# Editing a minibinder against a DUF4939 protein

The target is a DUF4939 domain-containing protein from Pleosporales, with this sequence: MSDTPMNTPNETSSSRTKVARPDLFHGDRHKLEDWILQFDLFFRFEDEKVDPTNRGLLMASYMRGTAATWIKPYLNKYMDDNDDDDDVKRMFEDHPTFKDKLRQQL

The starting design is an 87-residue minibinder: DELEILILIFMKLYKRLPVRMDPRKRENIRQRFMELLKDGDVDENSERAPDYLIEVLTFFSDSTRRRRKRERRRRRRRRERERERDD

Predicted starting complex, target first:
Amino acid sequence: MSDTPMNTPNETSSSRTKVARPDLFHGDRHKLEDWILQFDLFFRFEDEKVDPTNRGLLMASYMRGTAATWIKPYLNKYMDDNDDDDDVKRMFEDHPTFKDKLRQQL
Amino acid sequence: DELEILILIFMKLYKRLPVRMDPRKRENIRQRFMELLKDGDVDENSERAPDYLIEVLTFFSDSTRRRRKRERRRRRRRRERERERDD
């Protein structure tokens, strides 16, 4: 059983520097499409890093200011195990849906 | 709001960590994230907490994907043995 690869966190062993990390997003509508593009490029070049169902949560962690205020109620619903809203679940777990929601609401 | 959002996201990801994970490593992940929040590394311009979430997500995704692949192989082998018995 020596064929199992070592389970080391990529931060210390990674030399991937092809795509810069995405910027924080403060809710400026003029910057929205560029910010979405930054994440699309990040996910495309680093596609082994983030499972598609977690991409919405990762993008939300980069939200600040007005953007953070906007997404907070959706996050609260998503975290509430007693409120099984399929639309909110799809928003965070279906990446195209998440991006469409950003374009419509921000 | 930014601090609360990061806490909510971490809580969701923490629940998704493998049940079989070493409890010491699991607790270390929680402690490191809370230290990032406590040290004031989380403000309007800090990327340290989201960058740590990338590290956690990458590690978790790779482990889950490999485990699911092994389970699919085991299910396929079991079905093949059942078919041979039926012949």

The site is mostly helical. Target residues L57, L58, Y62, L75, Y78 and M79 offer nonpolar surface, accompanied by charged residues such as R21, K49, R64 and K72. The binder meets them mainly through helices 1 and 3 and the loop preceding helix 3. All structures and binding outcomes here are computed, not measured. Each round edits the working design, the best one so far.

1. S61→A leaves predicted binding about the same, so the working design stays. This binder loop serine only grazes target K49. Alanine rests more fully against that lysine, but the added contact brings no clear benefit.

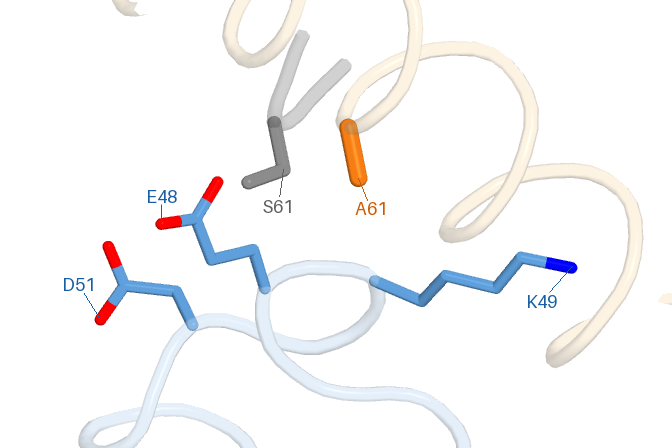
Binder edit S61→A, with the old side chain gray, the new one orange, and target E48, K49 and D51 blue. In every panel, a dashed line is a polar contact in that particular model; the discussion ignores those that don't recur across predictions.

2. L13→Y with T58→H ranks far lower and is dropped. Binder L13, in helix 1, brushes target N54 and L57, while binder T58, in helix 3, lies against target K49. The variant has no reliable pose. The larger rings may crowd the interface, but neither can be blamed alone.

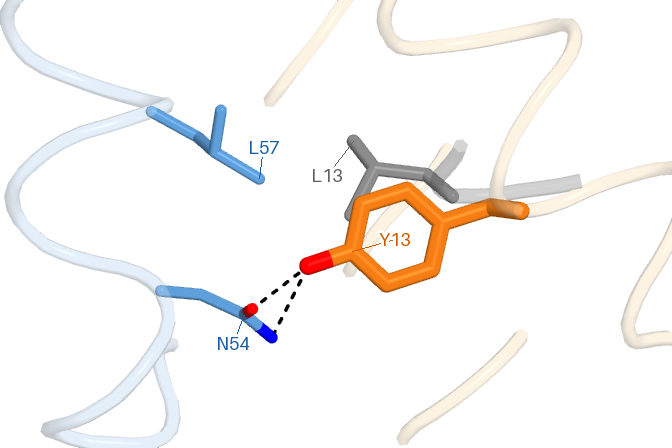
Binder edit L13→Y beside target N54 and L57.

3. S61→N with R70→V ranks about level and is not kept. The asparagine lies against target K49 and adds hydrogen bonds to the backbone of target E48 and K49. Binder position 70, in helix 4, has no lasting contact either way. Extra hydrogen bonds do not guarantee a higher rank.

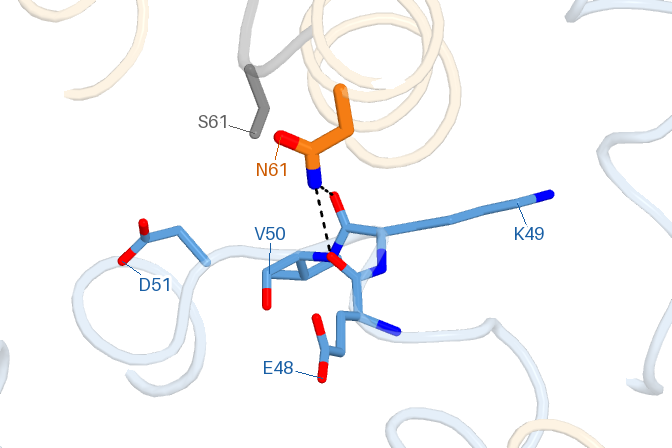
Binder edit S61→N near target E48, K49, V50 and D51.

4. L53→Q is predicted to weaken binding greatly and is discarded. This helix 3 leucine only skims target L58 and S61, yet the glutamine variant cannot be placed confidently. Such light contacts do not explain the loss; perhaps the nonpolar leucine supports the binder's own fold.

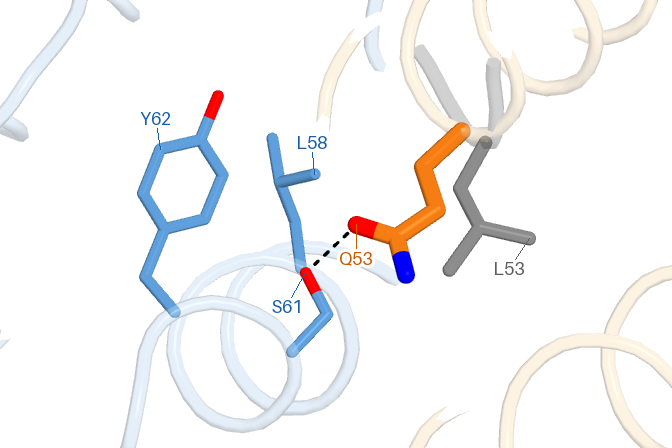
Binder edit L53→Q with target L58, S61 and Y62.

5. E47→D is predicted to strengthen binding and enters the working design. The helix 3 glutamate touches target L24 but sits near target D23, another negative charge. The shorter aspartate keeps the leucine contact without that close approach. Reduced repulsion plausibly explains the gain, which comes despite a lost salt bridge between binder K15 and target D81.

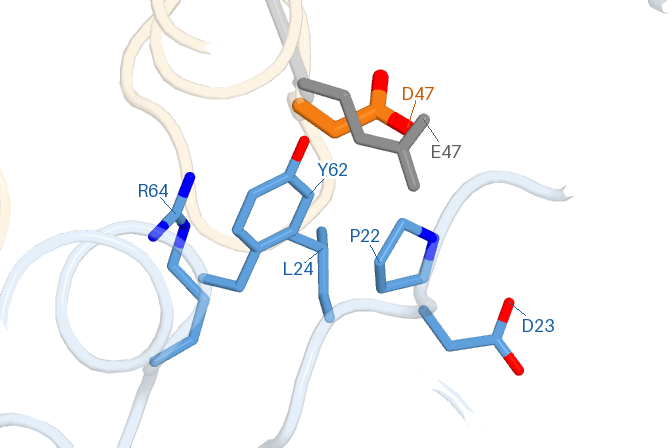
Binder edit E47→D among target P22, D23, L24, Y62 and R64.

6. P50→G gives a much poorer predicted binder, so proline stays. In helix 3, its ring sits against target S61 and Y62, whereas glycine holds no steady contact. The pose shifts, and binder K12, R16 and D43 lose contacts with target L57, T53 and R64, respectively. Proline probably supplies both packing and rigidity.

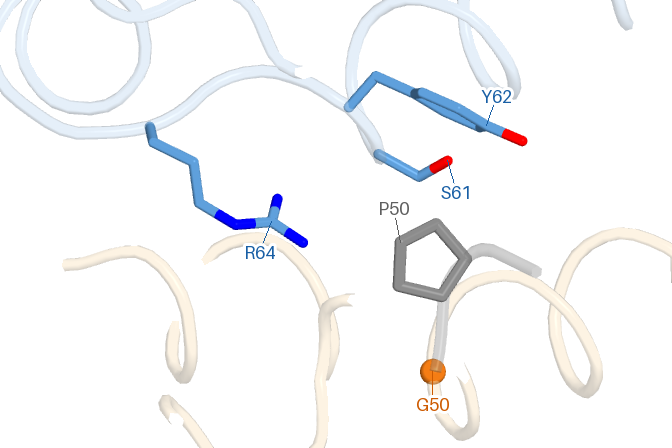
Binder edit P50→G beside target S61, Y62 and R64.

7. K12→A with S61→L is strongly disfavored by the calculation and is set aside. In helix 1, alanine retains the lysine's contacts with target Y78 and M79 but no longer reaches target L57. Leucine extends the loop's contact from target K49 to E48. Binder R16 trades its hydrogen bond to target Y78 for one to T53, and binder D47 and P50 lose some packing. Either edit could be responsible.

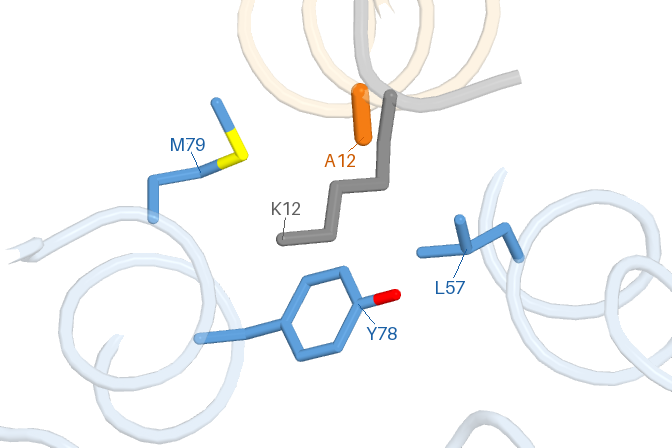
Binder edit K12→A with target L57, Y78 and M79.

8. K12→R ranks lower and is not carried forward. Arginine preserves the positive charge and touches the same target residues, L57, Y78 and M79, so the contacts leave the decline unexplained. Its broad charged tip may suit this largely nonpolar patch less well.

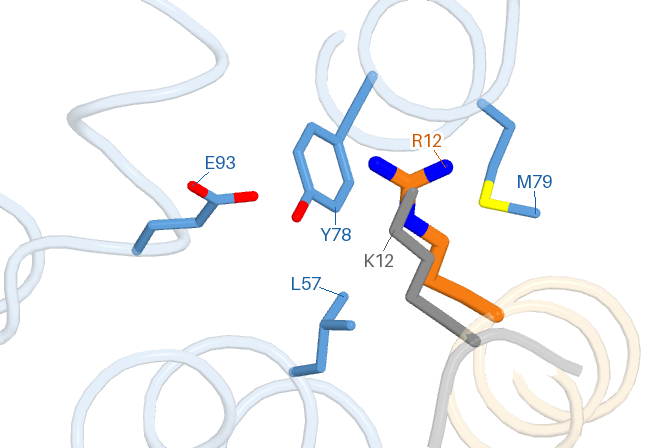
Binder edit K12→R near target L57, Y78, M79 and E93.

9. N45→S underperforms badly in silico, and asparagine remains. It lightly touches target L24 and H26, while serine has no persistent contact. Nearby, the backbones of binder D43 and E44 lose hydrogen bonds to target R64 and H26, and binder D47 leaves target L24. The asparagine may shape this loop for its neighbors.

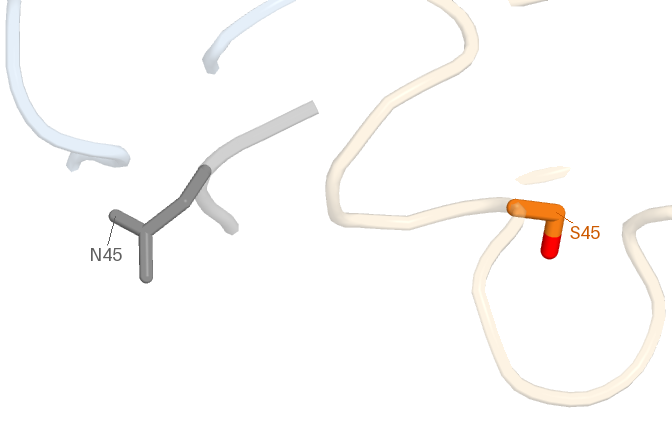
Binder edit N45→S, with the old binder laid onto the new pose and no target residue close enough to draw.

10. R65→V is predicted to weaken binding sharply and is dropped. The long arginine reaches from helix 4 to target K49. Valine loses that contact, and binder L13 also comes away from target L57. Shorter reach and valine's weaker preference for helices could both contribute.

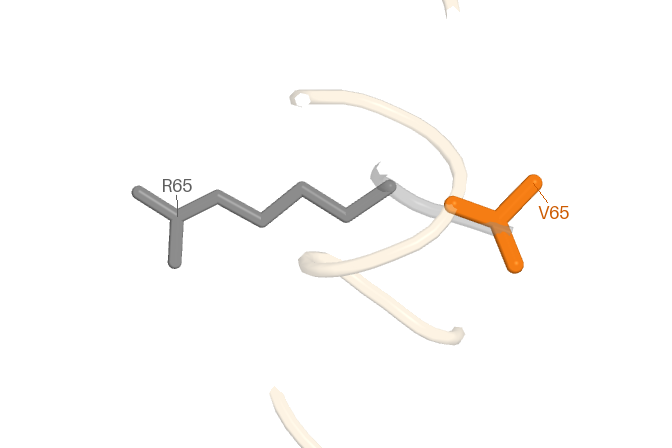
Binder edit R65→V, with the old binder overlaid on the new pose and no target residue within drawing range.

11. E4→W makes a poorer predicted binder and is not kept. The helix 1 glutamate both lies against target K72 and forms a salt bridge with it. Tryptophan keeps only the packing. Although binder L8 gains contact with target L75, the charge pair appears to be worth more.

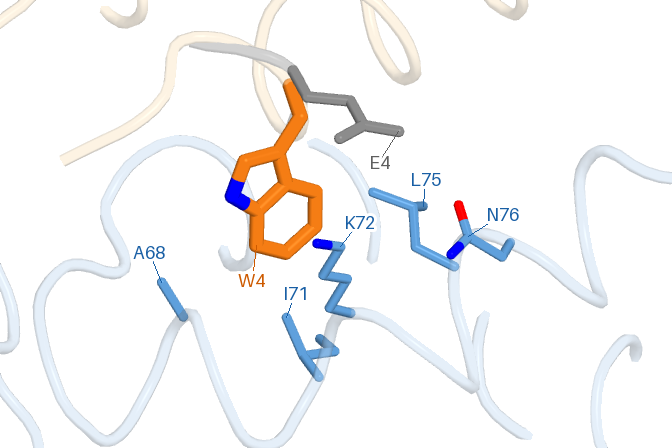
Binder edit E4→W among target A68, I71, K72, L75 and N76.

12. K12→E performs about equally in silico, leaving the working design unchanged. Glutamate meets target L57, Y78 and M79 as lysine does, and binder E2 picks up contact with target A68. Tolerance of the reversed charge suggests that position 12 contributes mainly through its side-chain carbons.

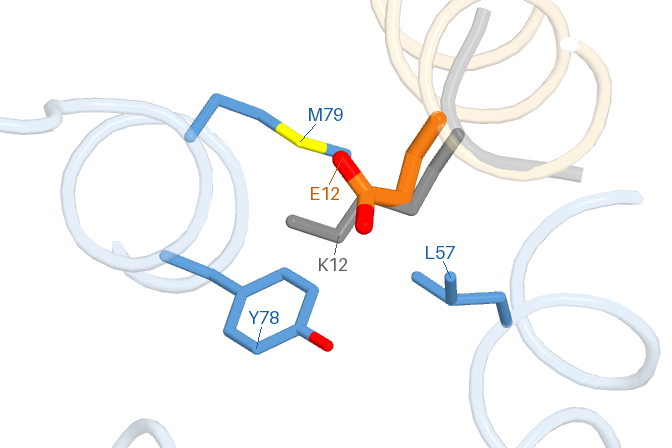
Binder edit K12→E beside target L57, Y78 and M79.

13. E44→I with N45→T ranks far lower and is discarded. Beforehand, the backbone of binder E44 hydrogen-bonds to target H26, and binder N45 grazes target L24 and H26. Afterward, no dependable pose emerges. Two β-branched residues may distort the loop, though their effects cannot be separated.

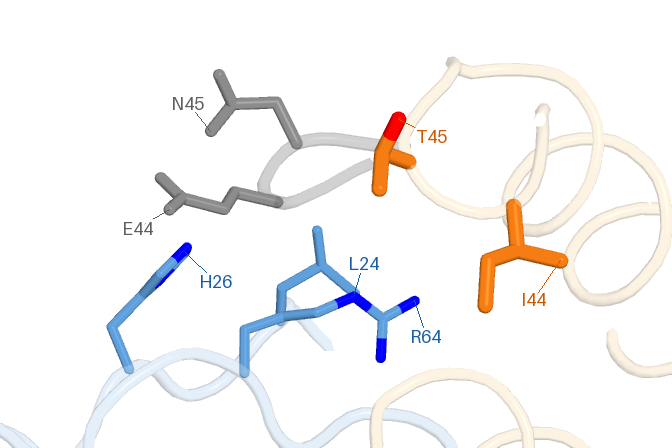
Binder edits E44→I and N45→T, with the variant laid onto the earlier design's pose near target L24, H26 and R64.

14. E2→Q with K12→I ranks higher, and both edits join the working design. In helix 1, glutamine keeps glutamate's packing against target R64 and hydrogen-bonds to it instead of the target G65 backbone. Isoleucine covers target L57, Y78 and M79 as lysine did, plausibly a better match for being nonpolar. Binder M11 gains contact with target M79. The backbone of binder E44 switches from target H26 to R64, replacing binder D43 there. Neither edit can take sole credit.

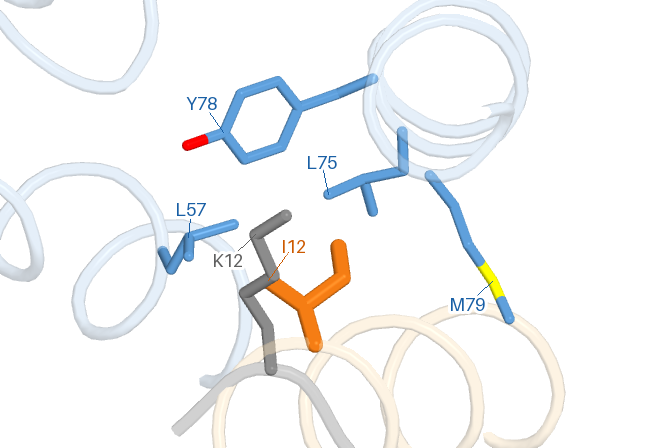
Binder edit K12→I with target L57, L75, Y78 and M79.

15. N45→K with T58→H is disfavored by the calculation and is set aside. Lysine brushes target L24 but no longer H26, while histidine keeps threonine's contact with target K49. Binder R68 gains a salt bridge to target D51, but binder R16, D47 and I54 lose contacts with target T53, L24 and Y62, respectively. These scattered losses may outweigh the new bridge, with neither edit isolated as the cause.

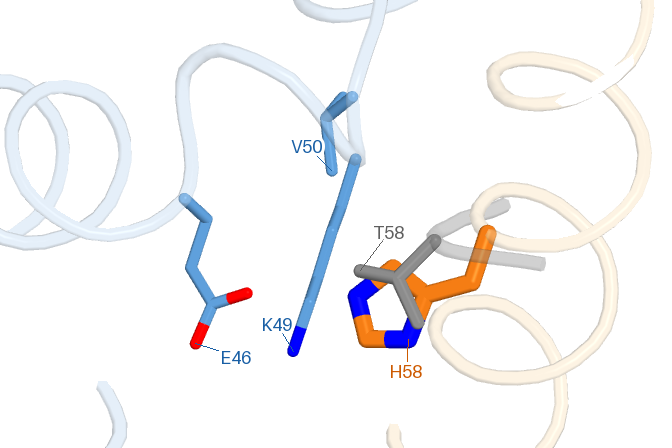
Binder edit T58→H near target E46, K49 and V50.

16. L6→F with L8→M is predicted to weaken binding greatly and is not adopted. In helix 1, phenylalanine keeps the contact with target S61, and methionine adds target N76 to L75 and M79. Binder Q2 gains a hydrogen bond to the target M63 backbone, but binder D1 loses its salt bridge to target K72, and binder D47 leaves target L24. Together, the new shapes may unsettle how the helix sits.

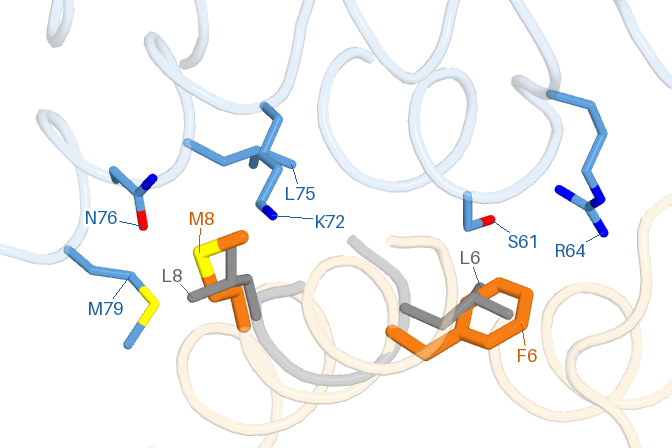
Binder edits L6→F and L8→M among target S61, R64, K72, L75, N76 and M79.

The best design carries E2→Q, K12→I and E47→D, ranks far above the start and has a confidently predicted interface: DQLEILILIFMILYKRLPVRMDPRKRENIRQRFMELLKDGDVDENSDRAPDYLIEVLTFFSDSTRRRRKRERRRRRRRRERERERDD

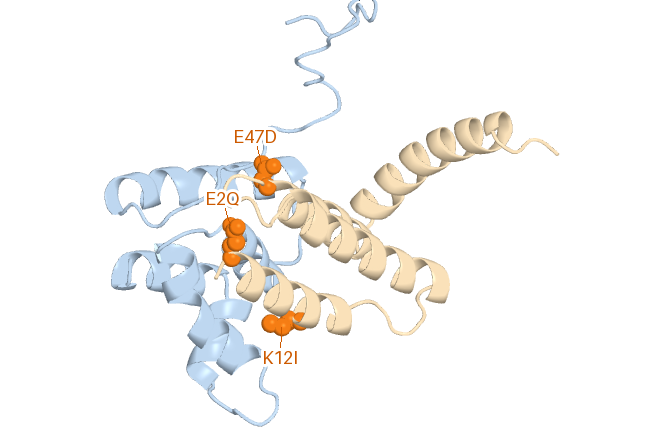
The whole final complex, with the target pale blue, the binder pale orange and the side chains changed from the start as orange spheres.

The predictions favor a nonpolar face on helix 1, with binder I5, L8, I9 and I12 covering the patch around target L57, L75, Y78 and M79. Position 12 seems to need enough carbon to span its part of the patch, but no positive charge. On helix 3, binder P50 provides a compact ring against target S61 and Y62, while the nonpolar binder I54 and L57 meet target L58.

Around that core, the favored design matches charges: binder D1 and E4 with target K72, binder R16 with target E93, binder D51 with target R21, and binder R65 with target D47. Binder Q2 and the loop backbone hydrogen-bond to target R64, and a short aspartate at binder position 47 keeps clear of target D23.

The calculations argue against trading binder E4 for tryptophan, R65 for valine or P50 for glycine, against arginine at position 12, and against combining L6→F with L8→M. They also favor keeping binder N45 and L53, which appear to matter far more than their light contacts suggest.